# Shaping a nanobody against the toxin RelE

The target was RelE, the toxin of an addiction module from an unclassified Devosia; the sequence used may be a single domain of it.

Target sequence: MIIRWTQTAQRDRDDAIDYLMEESPQAALLVDQRIDDSLPILHHHPYAGRIGRARGTRELIVPDTPYIAVYRVEGQEILILRLVHMARH

Starting nanobody: QVQLVESGGGSVQAGGSLRLSCAASGSTDSIKIMAWFRQAPGKGREGVAVILGGAIVQDAVKGRFTISQDNAKNTLYLQMNSLKPEDTAMYYCAASLSYGRLSLVLQEESYQYWGQGTQVTVSS

Backbone model:
Amino acid sequence: MIIRWTQTAQRDRDDAIDYLMEESPQAALLVDQRIDDSLPILHHHPYAGRIGRARGTRELIVPDTPYIAVYRVEGQEILILRLVHMARH
Amino acid sequence: QVQLVESGGGSVQAGGSLRLSCAASGSTDSIKIMAWFRQAPGKGREGVAVILGGAIVQDAVKGRFTISQDNAKNTLYLQMNSLKPEDTAMYYCAASLSYGRLSLVLQEESYQYWGQGTQVTVSS
Repeated sequence: MIIRWTQTAQRDRDDAIDYLMEESPQAALLVDQRIDDSLPILHHHPYAGRIGRARGTRELIVPDTPYIAVYRVEGQEILILRLVHMARH
Repeated sequence: QVQLVESGGGSVQAGGSLRLSCAASGSTDSIKIMAWFRQAPGKGREGVAVILGGAIVQDAVKGRFTISQDNAKNTLYLQMNSLKPEDTAMYYCAASLSYGRLSLVLQEESYQYWGQGTQVTVSS
């Protein structure tokens, strides 16, 4: 399956990294790497995330970070809809 | 709207040292990240070093090259020690207005602004 990021989700990620770089560059590097390392599980386990708050969505916790990827399985694609901070979800 | 000018290149014998400088001008407040790249004859341009909180340095120059930046972040430096003939290349300063994917900070595609380069030649 192919993982795709919506423009909104990509902006969520960019904003998170921008914020973290201003607070702790070390945390930004960790979070960015955790996102890249964790989302590929969805290639083989598209339903690994819990059932999401919005209809038809799922939520994958990005391990060892306060971030959640909100996604939907659409045919042969996994569509990342949002990247949200746990405290705001 | 960012201009980058490298300086400090030259010819040295193997084992020697050089210090490269990159002066940024224009909309420098918009710069998020600056890096050093190099291109040897007949090869592609490769990332050398970048500052992201701490220094990220390619394996081939680890322990020999040190990247640093002034407090205003308008000038980027590359201290090159224990130079080898294989370090011979045109050295480029690069800047980006966004962080993008942090795993790709040594890839040339991550940068929008480039200097004209300064030549470093290391003879045996």

The site was a helical surface, with the target's hydrophobic I17, M21, A28 and L29 lying among the charged R13, D14, D18, D32 and D36. Residues are numbered sequentially along each chain, without an antibody numbering scheme. All structures were computed, and every statement about binding is a prediction from a modeled interface, not a measurement.

The starting nanobody touched this site through L52 in its CDR2 loop and Y99, R101 and L102 in CDR3. Each mutant was built on, and compared with, the best design so far, called the working design.

## 1. R101A and L102S

Together, R101A and L102S in CDR3 were expected to hurt binding severely. R101 had formed a salt bridge with the target's D36 and lain against R13, despite their like charges. L102 had nestled among the target's I17, A28, L29 and D32, hydrogen-bonding to D32 through its backbone. With both side chains shortened, the mutant could not be placed reliably.

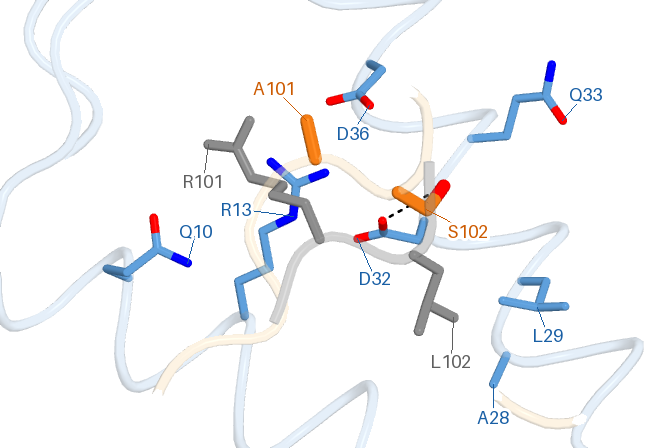
R101A and L102S near the target's R13, L29, D32 and D36, with old side chains gray, new ones orange and target residues blue. Throughout, dashed lines are the polar contacts of just the one model drawn; some don't hold up in repeat predictions, and the text doesn't count them.

## 2. I33R and L106F

The pairing of I33R in CDR1 with L106F in CDR3 was expected to hurt. Neither original residue had touched the target consistently, yet the mutant's placement became uncertain. The contacts did not explain why.

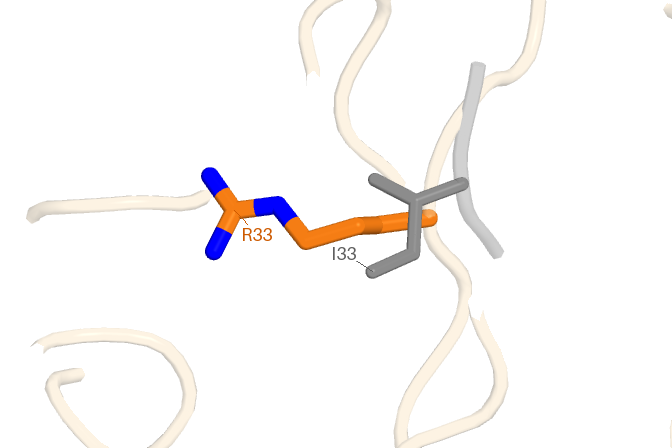
I33R, with no target residue close enough to draw.

## 3. L52E and R101T

Combining L52E with R101T was expected to hurt badly, and no dependable complex emerged. L52 had rested on the target's M21, a poor partner for a carboxylate, and threonine had neither the reach nor the charge for a salt bridge to D36. Either change could have been responsible.

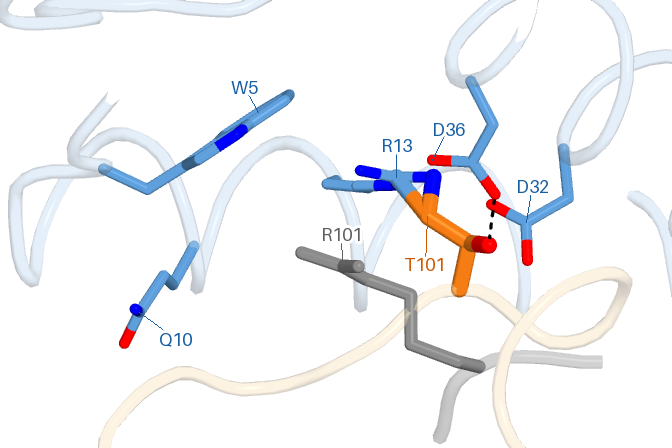
R101T beside the target's Q10, R13, D32 and D36.

## 4. A55L and S103G

A55L in CDR2, made with S103G in CDR3, was expected to help. Alanine 55 had no regular contact, whereas leucine reached the target's P25 and Q26. Serine 103 had brushed the target's D32 and D36, and glycine brushed only D32. The binder's L52 also gained contact with L29, and R101 a hydrogen bond to Q10.

Wider nonpolar packing was a plausible cause, though the two mutations were not separated. Both entered the working design.

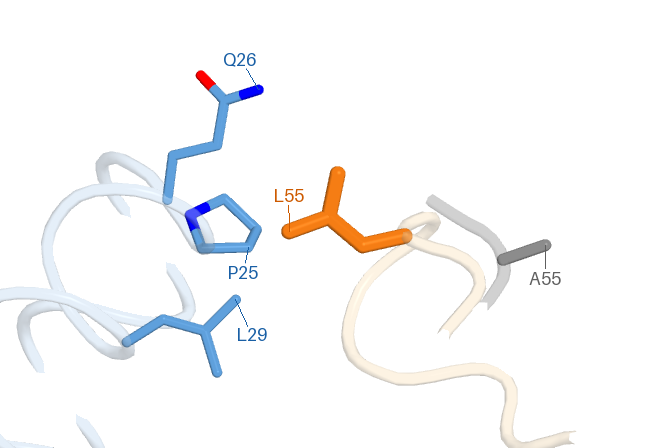
A55L by the target's P25, Q26 and L29, with the old binder laid onto the new pose.

## 5. L55N and Y99F

L55N with Y99F was expected to hurt a great deal. Asparagine put a polar amide where leucine had covered the target's P25 and Q26. Phenylalanine removed the hydroxyl from a ring that had lain across the target's I17, D18 and M21. Without a trustworthy pose, the two effects could not be told apart.

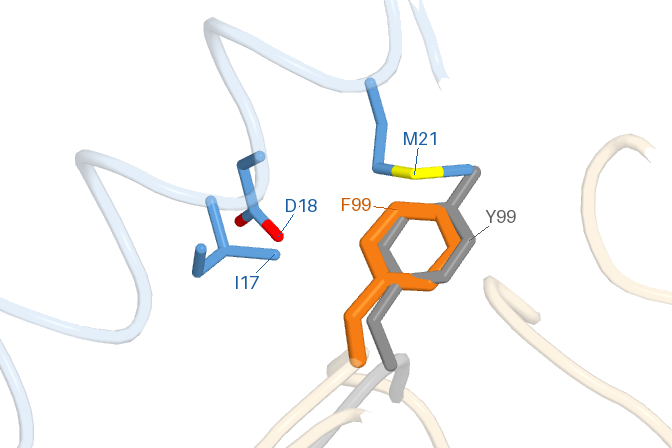
Y99F next to the target's I17, D18 and M21.

## 6. Y99R and R101K

The double mutant Y99R and R101K was expected to hurt heavily, and its position on the target was unresolved. Arginine gave up the aromatic ring that had covered the target's I17 and M21. Lysine retained the charge at 101 but lacked the branched tip with which arginine can engage several partners, here Q10 and D36.

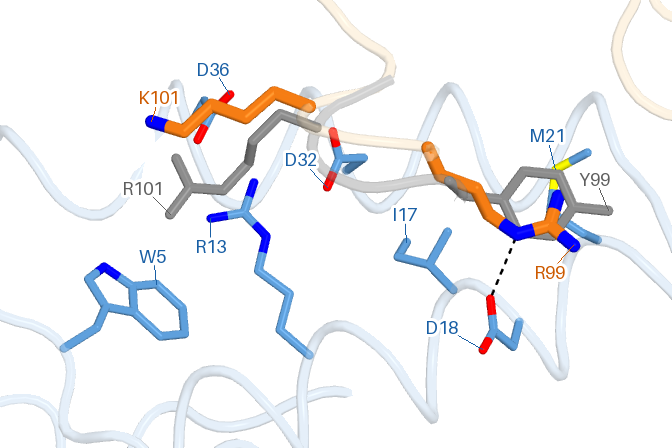
Y99R and R101K among the target's R13, I17, D18, M21 and D36.

## 7. Q58T

Q58T in CDR2 was expected to make little difference. Neither glutamine nor threonine kept contact with the target, and the working design retained Q58.

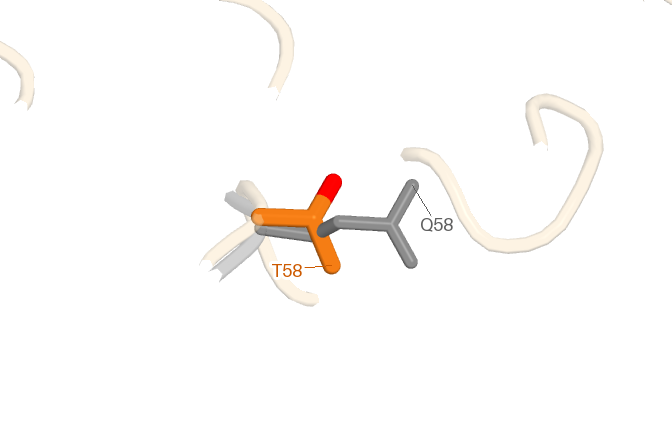
Q58T, with no target residue within drawing range.

## 8. S96A

With S96A in CDR3, predicted binding was essentially unchanged. Neither side chain engaged the target, so the hydroxyl appeared dispensable. The mutation was not carried forward.

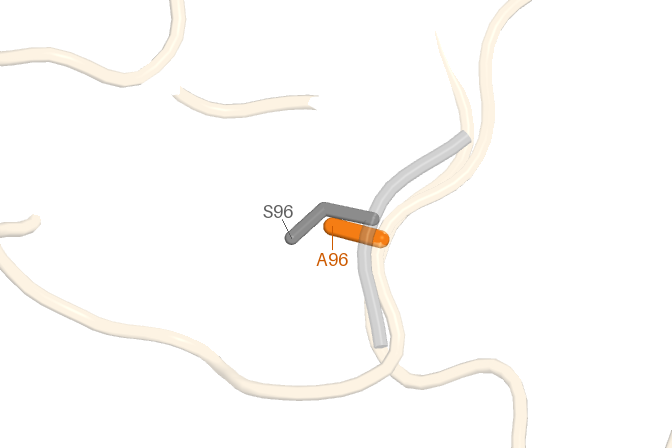
S96A, shown without target residues because none was near enough.

## 9. L102E

On its own, L102E was expected to hurt drastically, leaving no credible binding arrangement. Leucine had filled the space between the target's I17, A28 and L29, beside D32. Glutamate there would have buried a negative charge next to another, probably a poor exchange for hydrophobic packing.

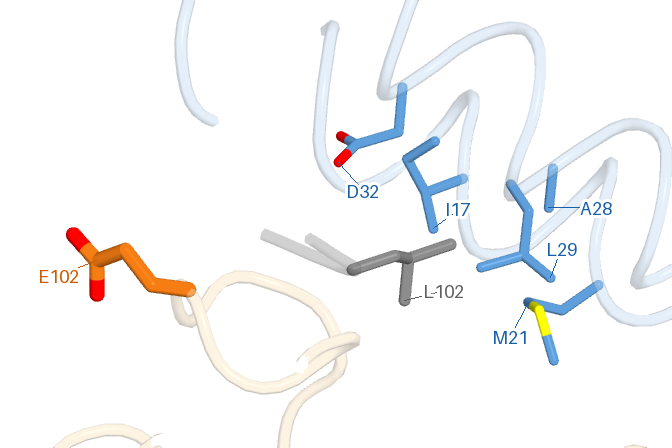
L102E amid the target's I17, A28, L29 and D32, with the mutant overlaid on the earlier pose.

## 10. R101L

R101L was expected to hurt. Leucine still leaned on the target's R13 and removed the like-charge pairing, but it lost the salt bridge to D36 and the hydrogen bond to Q10. In this design, those polar contacts apparently outweighed any repulsion.

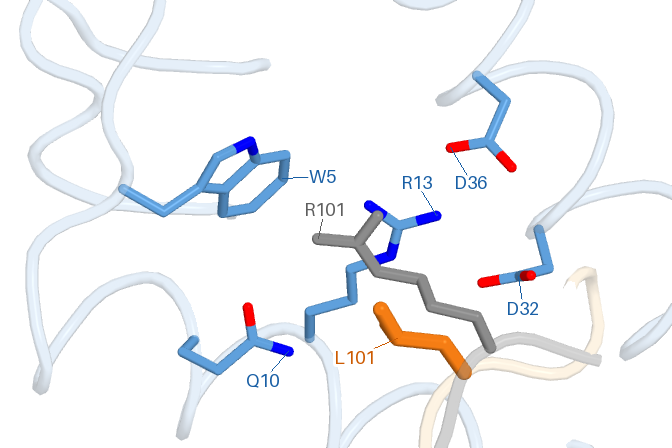
R101L near the target's Q10, R13 and D36.

## 11. L55F

Enlarging the CDR2 side chain with L55F was also expected to hurt. Phenylalanine kept the target's P25 but traded Q26 for L29, while the binder's L52 lost its own contact with L29. The ring may have crowded its neighbor, suggesting that shape mattered as well as hydrophobicity.

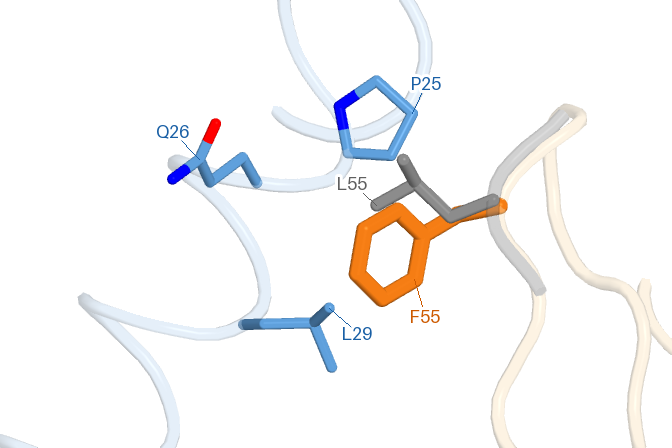
L55F against the target's P25, Q26 and L29.

## 12. L52R and L102V

Introducing L52R and L102V was expected to hurt greatly, and the mutant had no well-defined pose. Arginine brought charge to a position that had covered the target's M21 and L29. Valine stayed nonpolar, but may have been too short to span I17, A28 and L29.

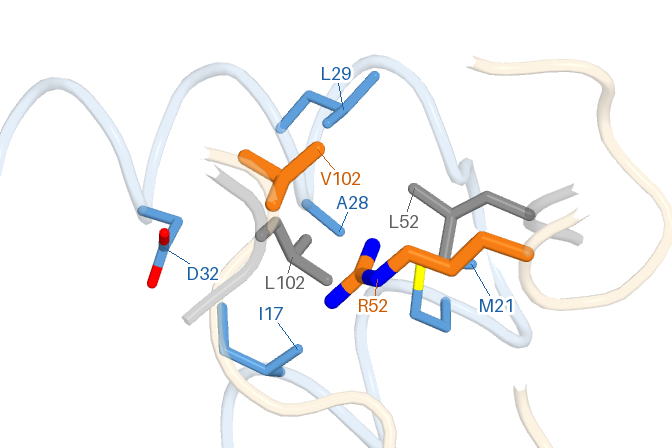
L102V by the target's I17, A28, L29 and D32, with the mutant superposed on the earlier pose.

## 13. Y99T and R101N

Y99T plus R101N was expected to hurt substantially. Short polar side chains replaced both the ring over the target's I17, D18 and M21 and the charged arm reaching D36. Lost reach was a likely cause, but the modeled complex was too uncertain to confirm it.

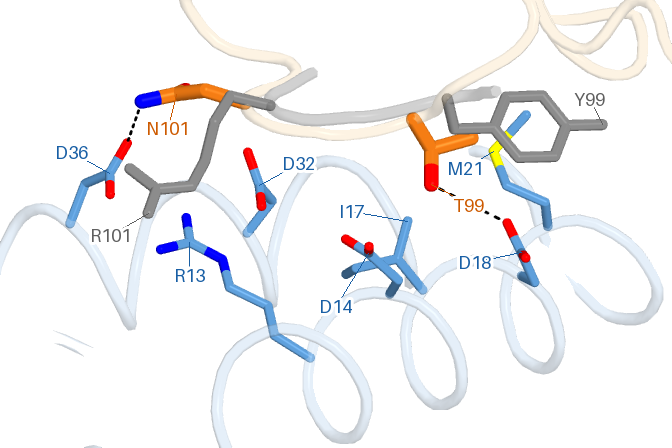
Y99T and R101N facing the target's R13, I17, D18, M21 and D36.

## 14. L55M and L102S

The mutant carrying L55M and L102S was expected to hurt binding sharply, and could not be positioned with confidence. Methionine preserved a nonpolar side chain for the target's P25, whereas serine removed most of the bulk facing I17, A28 and L29. L102S, shared with mutant 1, was the likelier cause, though it was never tested alone.

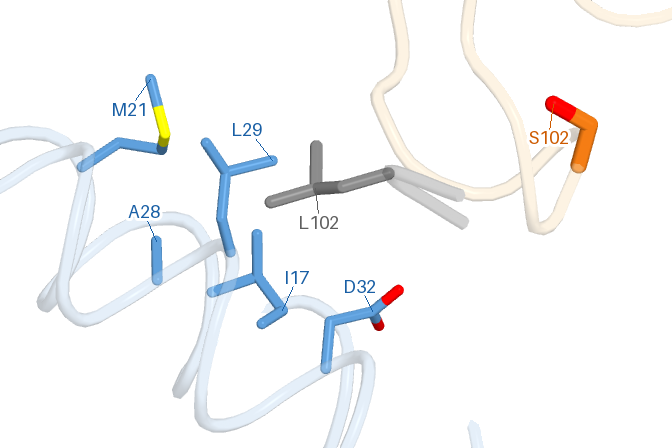
L102S near the target's I17, A28, L29 and D32, with the mutant placed on the earlier pose.

## 15. G100D

In CDR3, G100D was expected to hurt. Glycine had only grazed the target's D32, while aspartate sat close to the like-charged D14. The binder also lost contacts from L52 to L29, Y99 to D18 and R101 to Q10. Repulsion, or the loss of glycine's flexibility, may have shifted the interface.

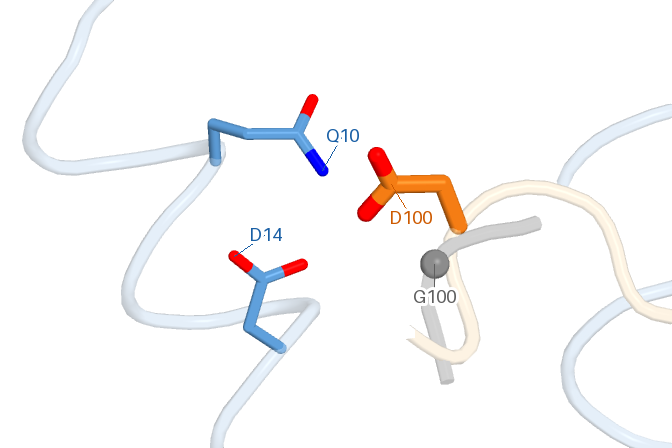
G100D beside the target's Q10 and D14.

## 16. V57L and S98K

V57L in CDR2 and S98K in CDR3 were jointly expected to help. Valine 57 had made no lasting contact, but the longer leucine reached the target's L29. Position 98 had no consistent partner as either serine or lysine. The added packing offered an explanation, although lysine could also have suited the acidic surface. Both mutations joined the working design.

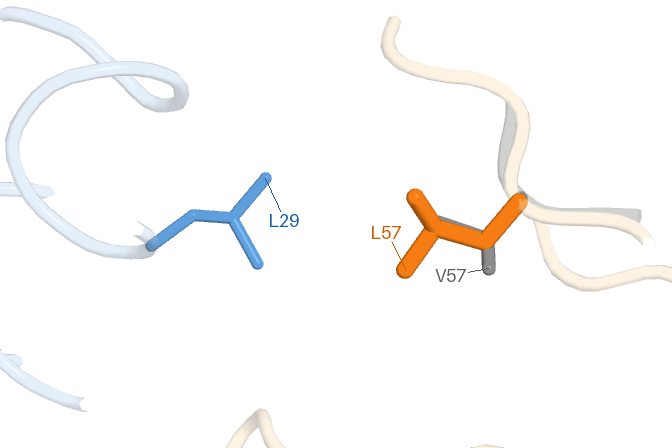
V57L next to the target's L29.

## 17. I33Y

I33Y in CDR1 was expected to help, and it was kept. Neither isoleucine nor tyrosine held a contact with the target, so direct contacts did not account for the gain. An indirect effect on the neighboring loops was possible.

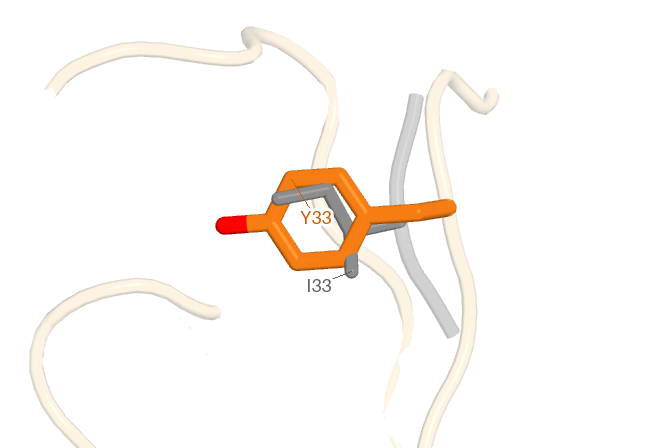
I33Y, with no target residue near enough to show.

## The resulting design

The best design overall was mutant 17, carrying I33Y, A55L, V57L, S98K and S103G. It was predicted to bind far better than the start, with moderate confidence in the modeled interface.

Final nanobody: QVQLVESGGGSVQAGGSLRLSCAASGSTDSIKYMAWFRQAPGKGREGVAVILGGLILQDAVKGRFTISQDNAKNTLYLQMNSLKPEDTAMYYCAASLKYGRLGLVLQEESYQYWGQGTQVTVSS

In this model, the binder's K98 formed a salt bridge with D14, L55 also reached L29, and the G103 backbone hydrogen-bonded to D32. Y99 kept only M21, and R101 lay against R13 without its links to Q10 and D36, so those links were not constant features.

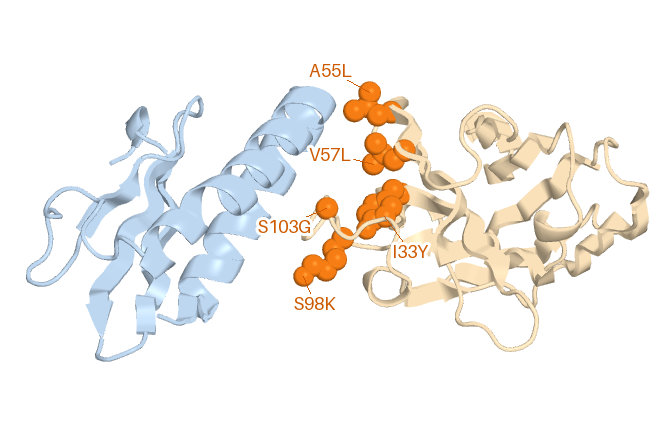
The whole final complex, with the target pale blue, the binder pale orange and side chains that differ from the start as orange spheres.

## What this target wants from a binder

The predictions favored hydrophobic coverage of the target's I17, M21, P25, A28 and L29. The binder's L102 was central, filling the space beside D32 and hydrogen-bonding to it through the backbone. Leucines at 52, 55 and 57 converged on L29, while Y99 and L52 covered M21. The evidence at 52, 57 and 99 came only from paired mutations.

Around that core, the predictions favored arginine at 101 and glycine at 100. Lysine 98 near the target's D14 and glycine 103 near D32 both arrived in favorable pairs, and tyrosine at 33 was preferred without any steady contact.

The models argued against acidic side chains at 100 or 102, a phenylalanine ring at 55 and leucine at 101. Less directly, they discouraged shortening 99 or 102 and placing a charge at 52.